Designing a nanobody against a CN hydrolase domain protein

A loop proline, with several other prolines and an aspartate nearby, marks this site on a CN hydrolase domain-containing protein from Chloroflexota. Nothing here is measured in a lab: all structures and effects come from a computer prediction.

Target sequence, possibly a single domain: MSTSIPSFNQYRVAAIQYEPTLGEKEKNVTALLRLVEEAAQHDARLIVLPEMATTGYCWESRSEVAPYVEPIPGPTTERFQQVAARYGSIIALGLPEVDPTTDVYYNSLALLGPEGVIGTYRKIHSYIAEPRWARVAGRKIT

Starting nanobody: DVQLQASGGGSVQAGGSLRLSCVASQNISDFIFVGWYRQVPGSQRERVALIYGDYISYAGSVEGRFTISRDNAKNSIYLQMNNLKPEDSAVYYCRAYNEDGYWGQGTQVTVSS

Numbering runs sequentially along each chain, without an antibody scheme. All changes are in the binder, and each mutant is built on and compared with the best design so far.

1. Problem: Binder Phe33 (CDR1) rests on target Pro71 and Val98, and Leu50 (CDR2) grazes Pro71. Tyr97 (CDR3) meets target Asp103 and hydrogen-bonds to Tyr105. What does F33Y+L50F+Y97L do? Solution: Predicted binding is much weaker, and the model cannot place the binder reliably. Leucine cannot make tyrosine's hydrogen bond, but any of the changes could be responsible.

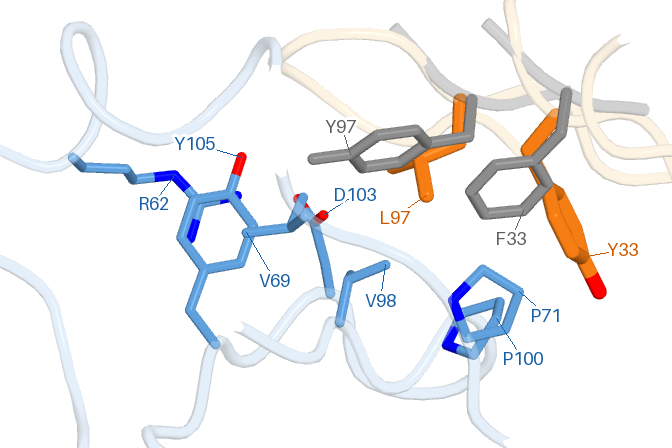
Y97L and F33Y near target Pro71, Val98, Asp103 and Tyr105, with old side chains gray, new ones orange and target residues blue. Throughout, dashed lines are the polar contacts of just the one model drawn; the discussion ignores those that don't recur across predictions.

2. Problem: What about F33Y+L50F alone, enlarging the two binder residues at target Pro71? Solution: By the model, this mutant is far less likely to bind, and its position is again uncertain. The pair is harmful here even with binder Tyr97 intact, perhaps through crowding.

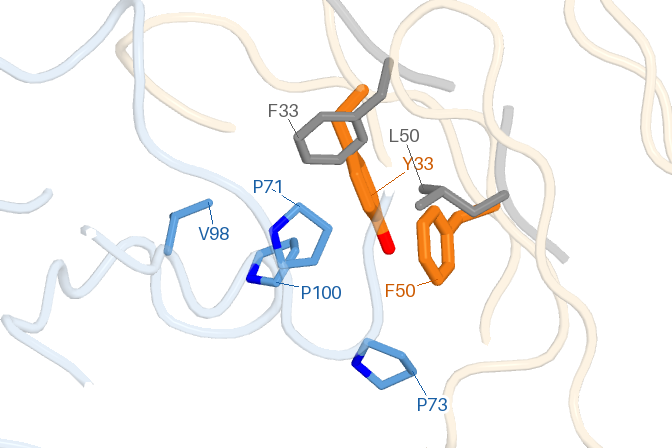
F33Y and L50F near target Pro71, Val98 and Pro100.

3. Problem: Binder Tyr52 (CDR2) hydrogen-bonds to the target's Val69 backbone and lies against Glu70, Pro71 and Pro75. Binder Asp100 (CDR3) brushes target Asp103. How does Y52W+D100K fare? Solution: Predicted binding falls sharply. No dependable arrangement emerges, so contacts cannot explain the drop.

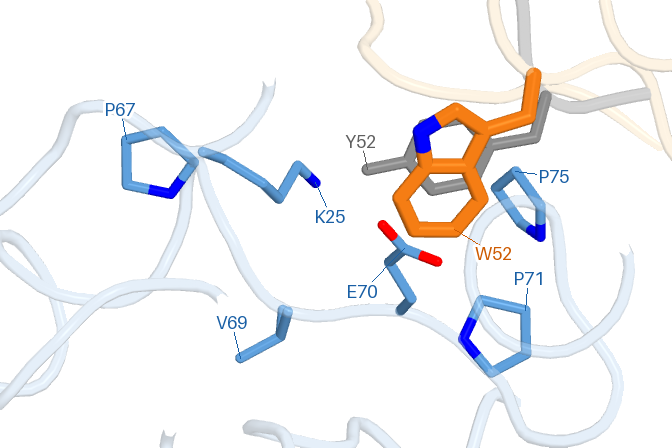
Y52W near target Val69, Glu70, Pro71 and Pro75.

4. Problem: Binder Phe33, Leu50 and Tyr52 all reach target Pro71. What happens with F33Y+L50F+Y52W? Solution: Predicted binding is much stronger, and all three changes are carried forward. The binder shifts: Tyr33 moves onto target Pro100, Phe50 settles on Pro71, and Trp52 spans Pro71, Pro75, Val98 and Pro100. Binder Tyr37 gains a hydrogen bond to target Thr101, while the Arg95 salt bridge to target Asp103 and the Tyr97 hydrogen bond to target Tyr105 disappear. Aromatic faces suit proline rings, which may explain the gain. Only Trp52 separates this from mutant 2, yet it also appears in mutant 3, so its benefit seems to depend on its neighbors.

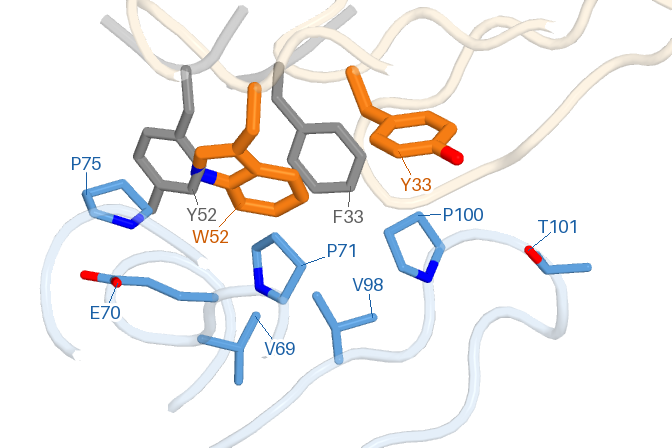
Y52W and F33Y near target Pro71, Pro75, Val98 and Pro100.

5. Problem: Binder Tyr33 covers target Pro100, Phe50 covers Pro71, and Tyr55 (CDR2) lies along Pro73, Gly74, Pro75 and Glu78. What follows from Y33W+F50L+Y55K? Solution: The model finds binding far less likely and gives no trustworthy placement. Lysine could in principle pair with target Glu78, but removing two rings from the prolines may cost more.

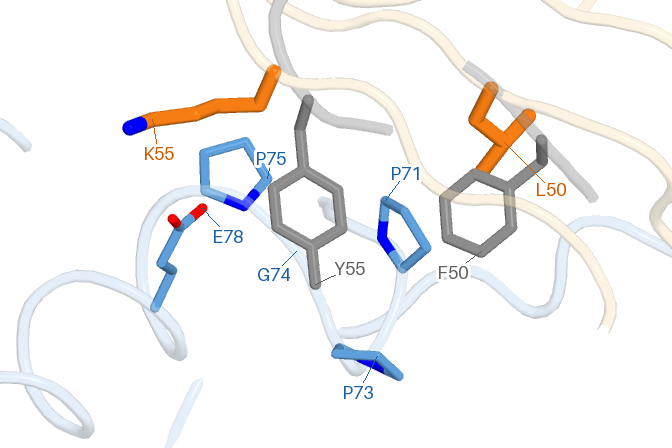
Y55K and F50L near target Pro71, Pro73, Pro75 and Glu78.

6. Problem: Binder Tyr33 and Tyr97 both touch target Pro100, and Tyr97 now hydrogen-bonds to target Asp103. What is the effect of Y33G+Y97F? Solution: Predicted binding weakens greatly. Gly33 makes no consistent contact, Phe97 only skims target Asp103, and Trp52 leaves target Pro100. New hydrogen bonds from binder Glu99 to target Ser63 and Tyr105 apparently cannot make up for uncovering that proline and losing the Tyr97 hydroxyl.

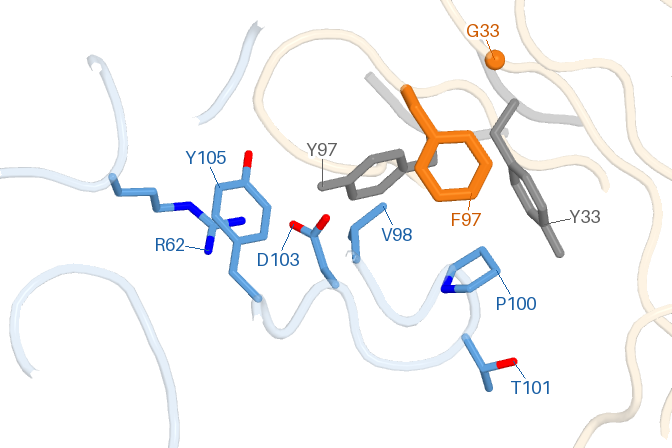
Y97F and Y33G near target Val98, Pro100 and Asp103.

7. Problem: With binder Tyr33 on target Pro100 and Phe50 on Pro71, how does Y33W+F50P compare? Solution: The mutant is much less likely to bind, by the model, which settles on no clear complex. Proline may distort the binder's strand, or tryptophan may be too bulky.

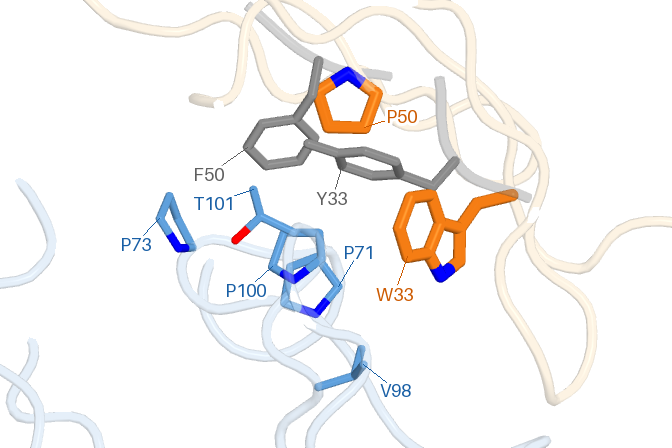
Y33W and F50P near target Pro71, Val98 and Pro100.

8. Problem: Binder Tyr55 lines target Pro73 to Pro75, Tyr97 bonds to target Asp103, and Glu99 (CDR3) lightly meets Arg62, Ala66 and Asp103. What does Y55P+Y97W+E99K bring? Solution: A large loss in predicted binding results, with the binder's position unresolved. Losing the Tyr55 ring or putting lysine near target Arg62 could each contribute.

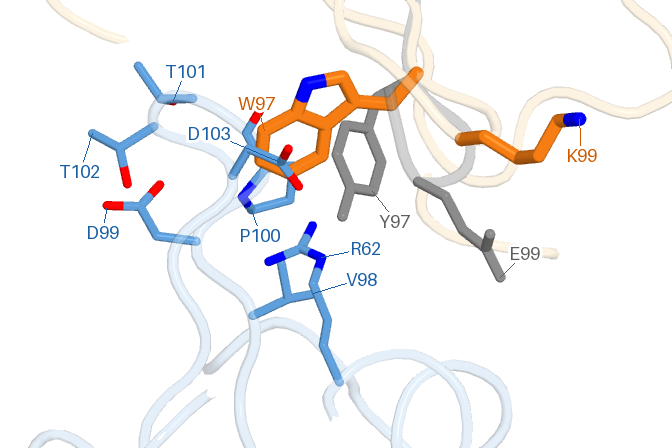
Y97W and E99K, laid onto the earlier design's pose, near target Arg62, Pro100 and Asp103.

9. Problem: Binder Tyr33 and Tyr97 share target Pro100. What if both shrink, in Y33A+Y97S? Solution: Binding becomes far less likely in the model, and no firm placement appears. Such short side chains probably cannot cover target Pro100 or reach Asp103.

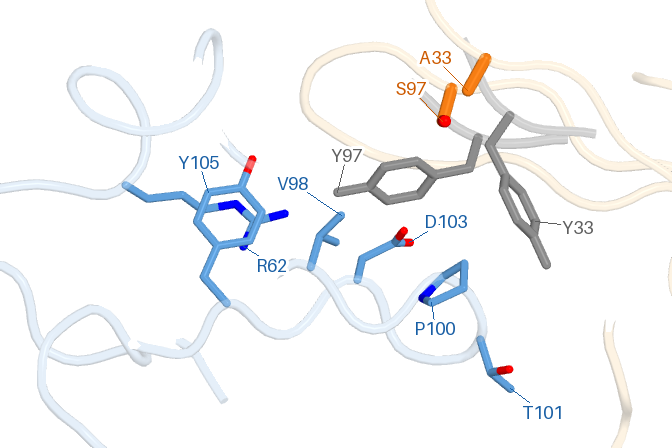
Y97S and Y33A near target Val98, Pro100 and Asp103.

10. Problem: Binder Tyr33, Trp52 and Tyr97 surround target Pro100. Where does Y33L+W52Y+Y97L lead? Solution: Predicted binding is weaker, though the drop is not a large one. Leu33 keeps target Pro100, but Tyr52 returns to its starting contacts, including the Val69 backbone. Leu97 touches target Val98 and Asp103 without a hydrogen bond, and binder Tyr37 loses its bond to target Thr101. The thinner cover on target Pro100 may be the cost.

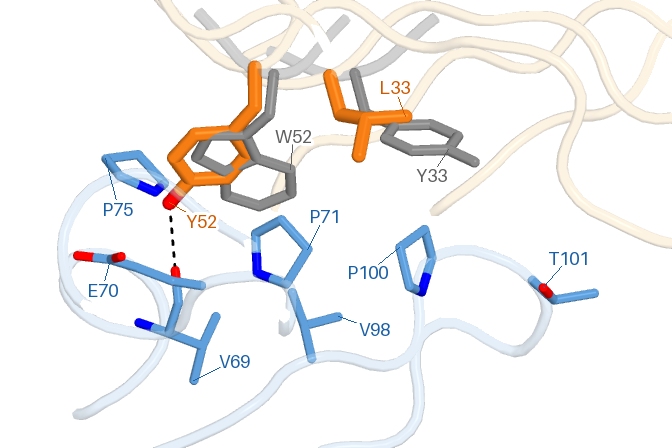
W52Y and Y33L near target Val69, Pro71, Pro75 and Pro100.

11. Problem: Binder Tyr33 sits on target Pro100, Tyr97 bonds to target Asp103, and Glu99 grazes Arg62, Ala66 and Asp103. How does Y33H+Y97R+E99D turn out? Solution: By the model, it is much less likely to bind. Arg97 forms a salt bridge with target Asp103 and a hydrogen bond to Tyr105, but approaches the like-charged Arg62. His33 retains target Pro100, and Asp99 stays marginal. Trp52 slips off target Pro100, and binder Tyr37 and Arg95 lose hydrogen bonds to target Thr101, losses that may outweigh the new bonds.

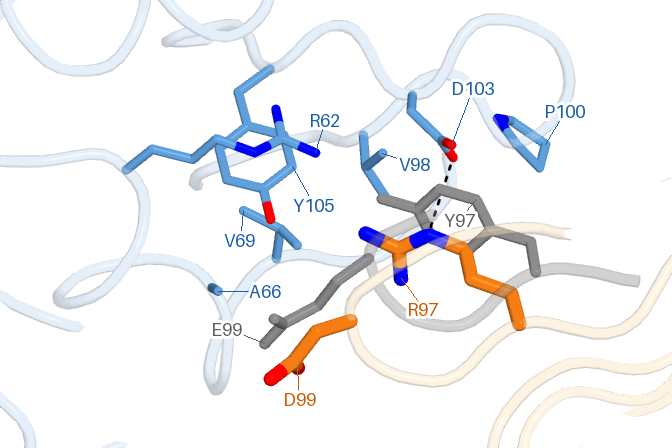
Y97R and E99D near target Arg62, Ala66, Asp103 and Tyr105.

12. Problem: Binder Trp52 and Tyr55 cover the target's prolines, while Tyr97 bonds to target Asp103. What comes of W52Q+Y55W+Y97D? Solution: Predicted binding drops steeply, leaving no credible arrangement. Glutamine lacks a broad ring, and Asp97 would probably repel target Asp103.

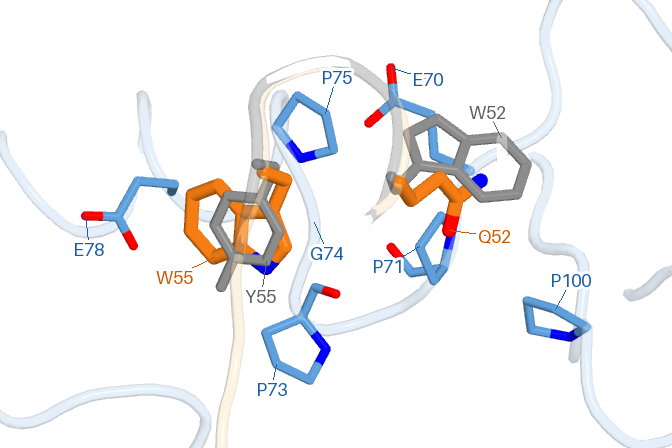
W52Q and Y55W, laid onto the earlier design's pose, near target Pro71, Pro73, Pro75 and Glu78.

13. Problem: Binder Trp52 and Tyr55 meet at target Pro75. What if they trade side chains, in W52Y+Y55W? Solution: The model makes binding far less likely and cannot fix the binder's position. The composition is unchanged, so where each ring sits seems to matter.

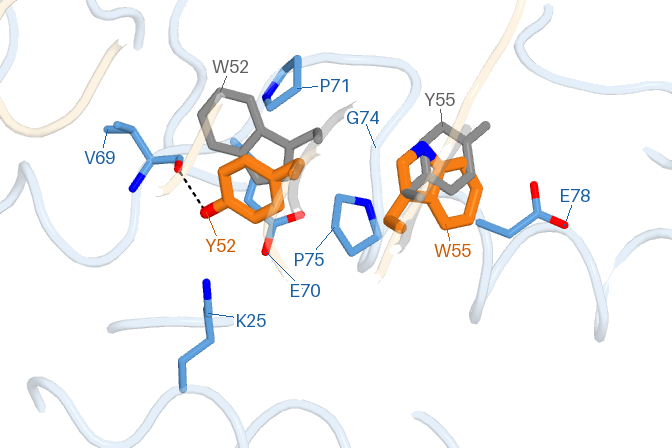
W52Y and Y55W near target Glu70, Pro71, Pro75 and Glu78.

14. Problem: Binder Phe50 rests on target Pro71, and Tyr97 touches target Pro100 and Asp103. What does F50W+Y97L do? Solution: Predicted binding is far weaker, with no reliable placement. Mutant 10 carries Leu97 with a smaller loss, hinting that Trp50 fits poorly, although the backgrounds differ.

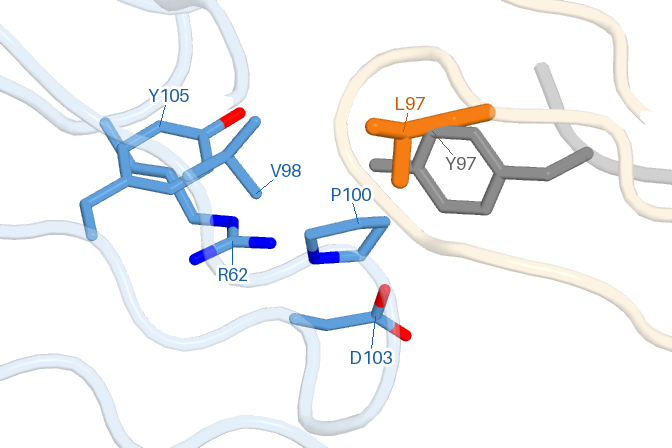
Y97L near target Val98, Pro100, Asp103 and Tyr105.

15. Problem: Binder Tyr97 hydrogen-bonds to target Asp103, while binder Asp100 has no consistent contact. What is the result of Y97R+D100K? Solution: The mutant is more likely to bind, by the model, and both changes are kept. Arg97 retains contact with target Pro100 and forms a salt bridge with Asp103, despite lying near target Arg62. Binder Arg95 regains its own salt bridge to that aspartate, which Lys100 just brushes. Added positive charge probably suits this spot, but neither change is isolated, and each also appears in an earlier mutant with much weaker predicted binding.

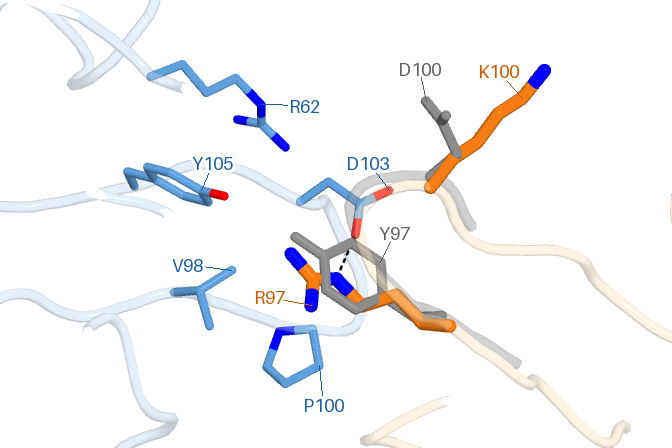
Y97R and D100K near target Arg62, Pro100 and Asp103.

Mutant 15, carrying F33Y+L50F+Y52W+Y97R+D100K, is the best overall. Its interface is modelled with confidence, and its predicted binding is much stronger than the starting design's.

Final nanobody: DVQLQASGGGSVQAGGSLRLSCVASQNISDFIYVGWYRQVPGSQRERVAFIWGDYISYAGSVEGRFTISRDNAKNSIYLQMNNLKPEDSAVYYCRARNEKGYWGQGTQVTVSS

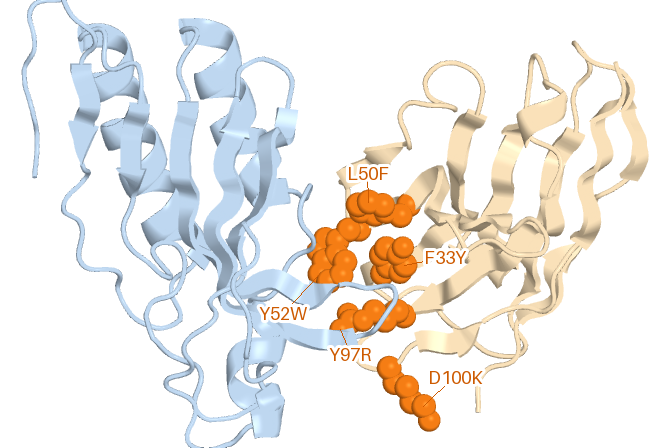
The final complex, with the target pale blue, the binder pale orange and side chains that differ from the start as orange spheres.

For this target, the predictions favor aromatic rings over the prolines: binder Tyr33 on target Pro100, Phe50 on Pro71, Trp52 reaching from Pro71 and Pro75 to Val98 and Pro100, and Tyr55 along Pro73 to Pro75 and Glu78. They also favor positive charge at target Asp103, supplied by binder Arg95 and Arg97 with Lys100 nearby. Framework Tyr37 and Trp103 hold target Thr101, Tyr37 through a hydrogen bond.

The predictions discourage small residues at binder 33, tryptophan at 33, 50 or 55, replacing Trp52, and nonpolar, small or acidic residues at 97. These warnings all come from combined changes, so the side chains are best judged as a set.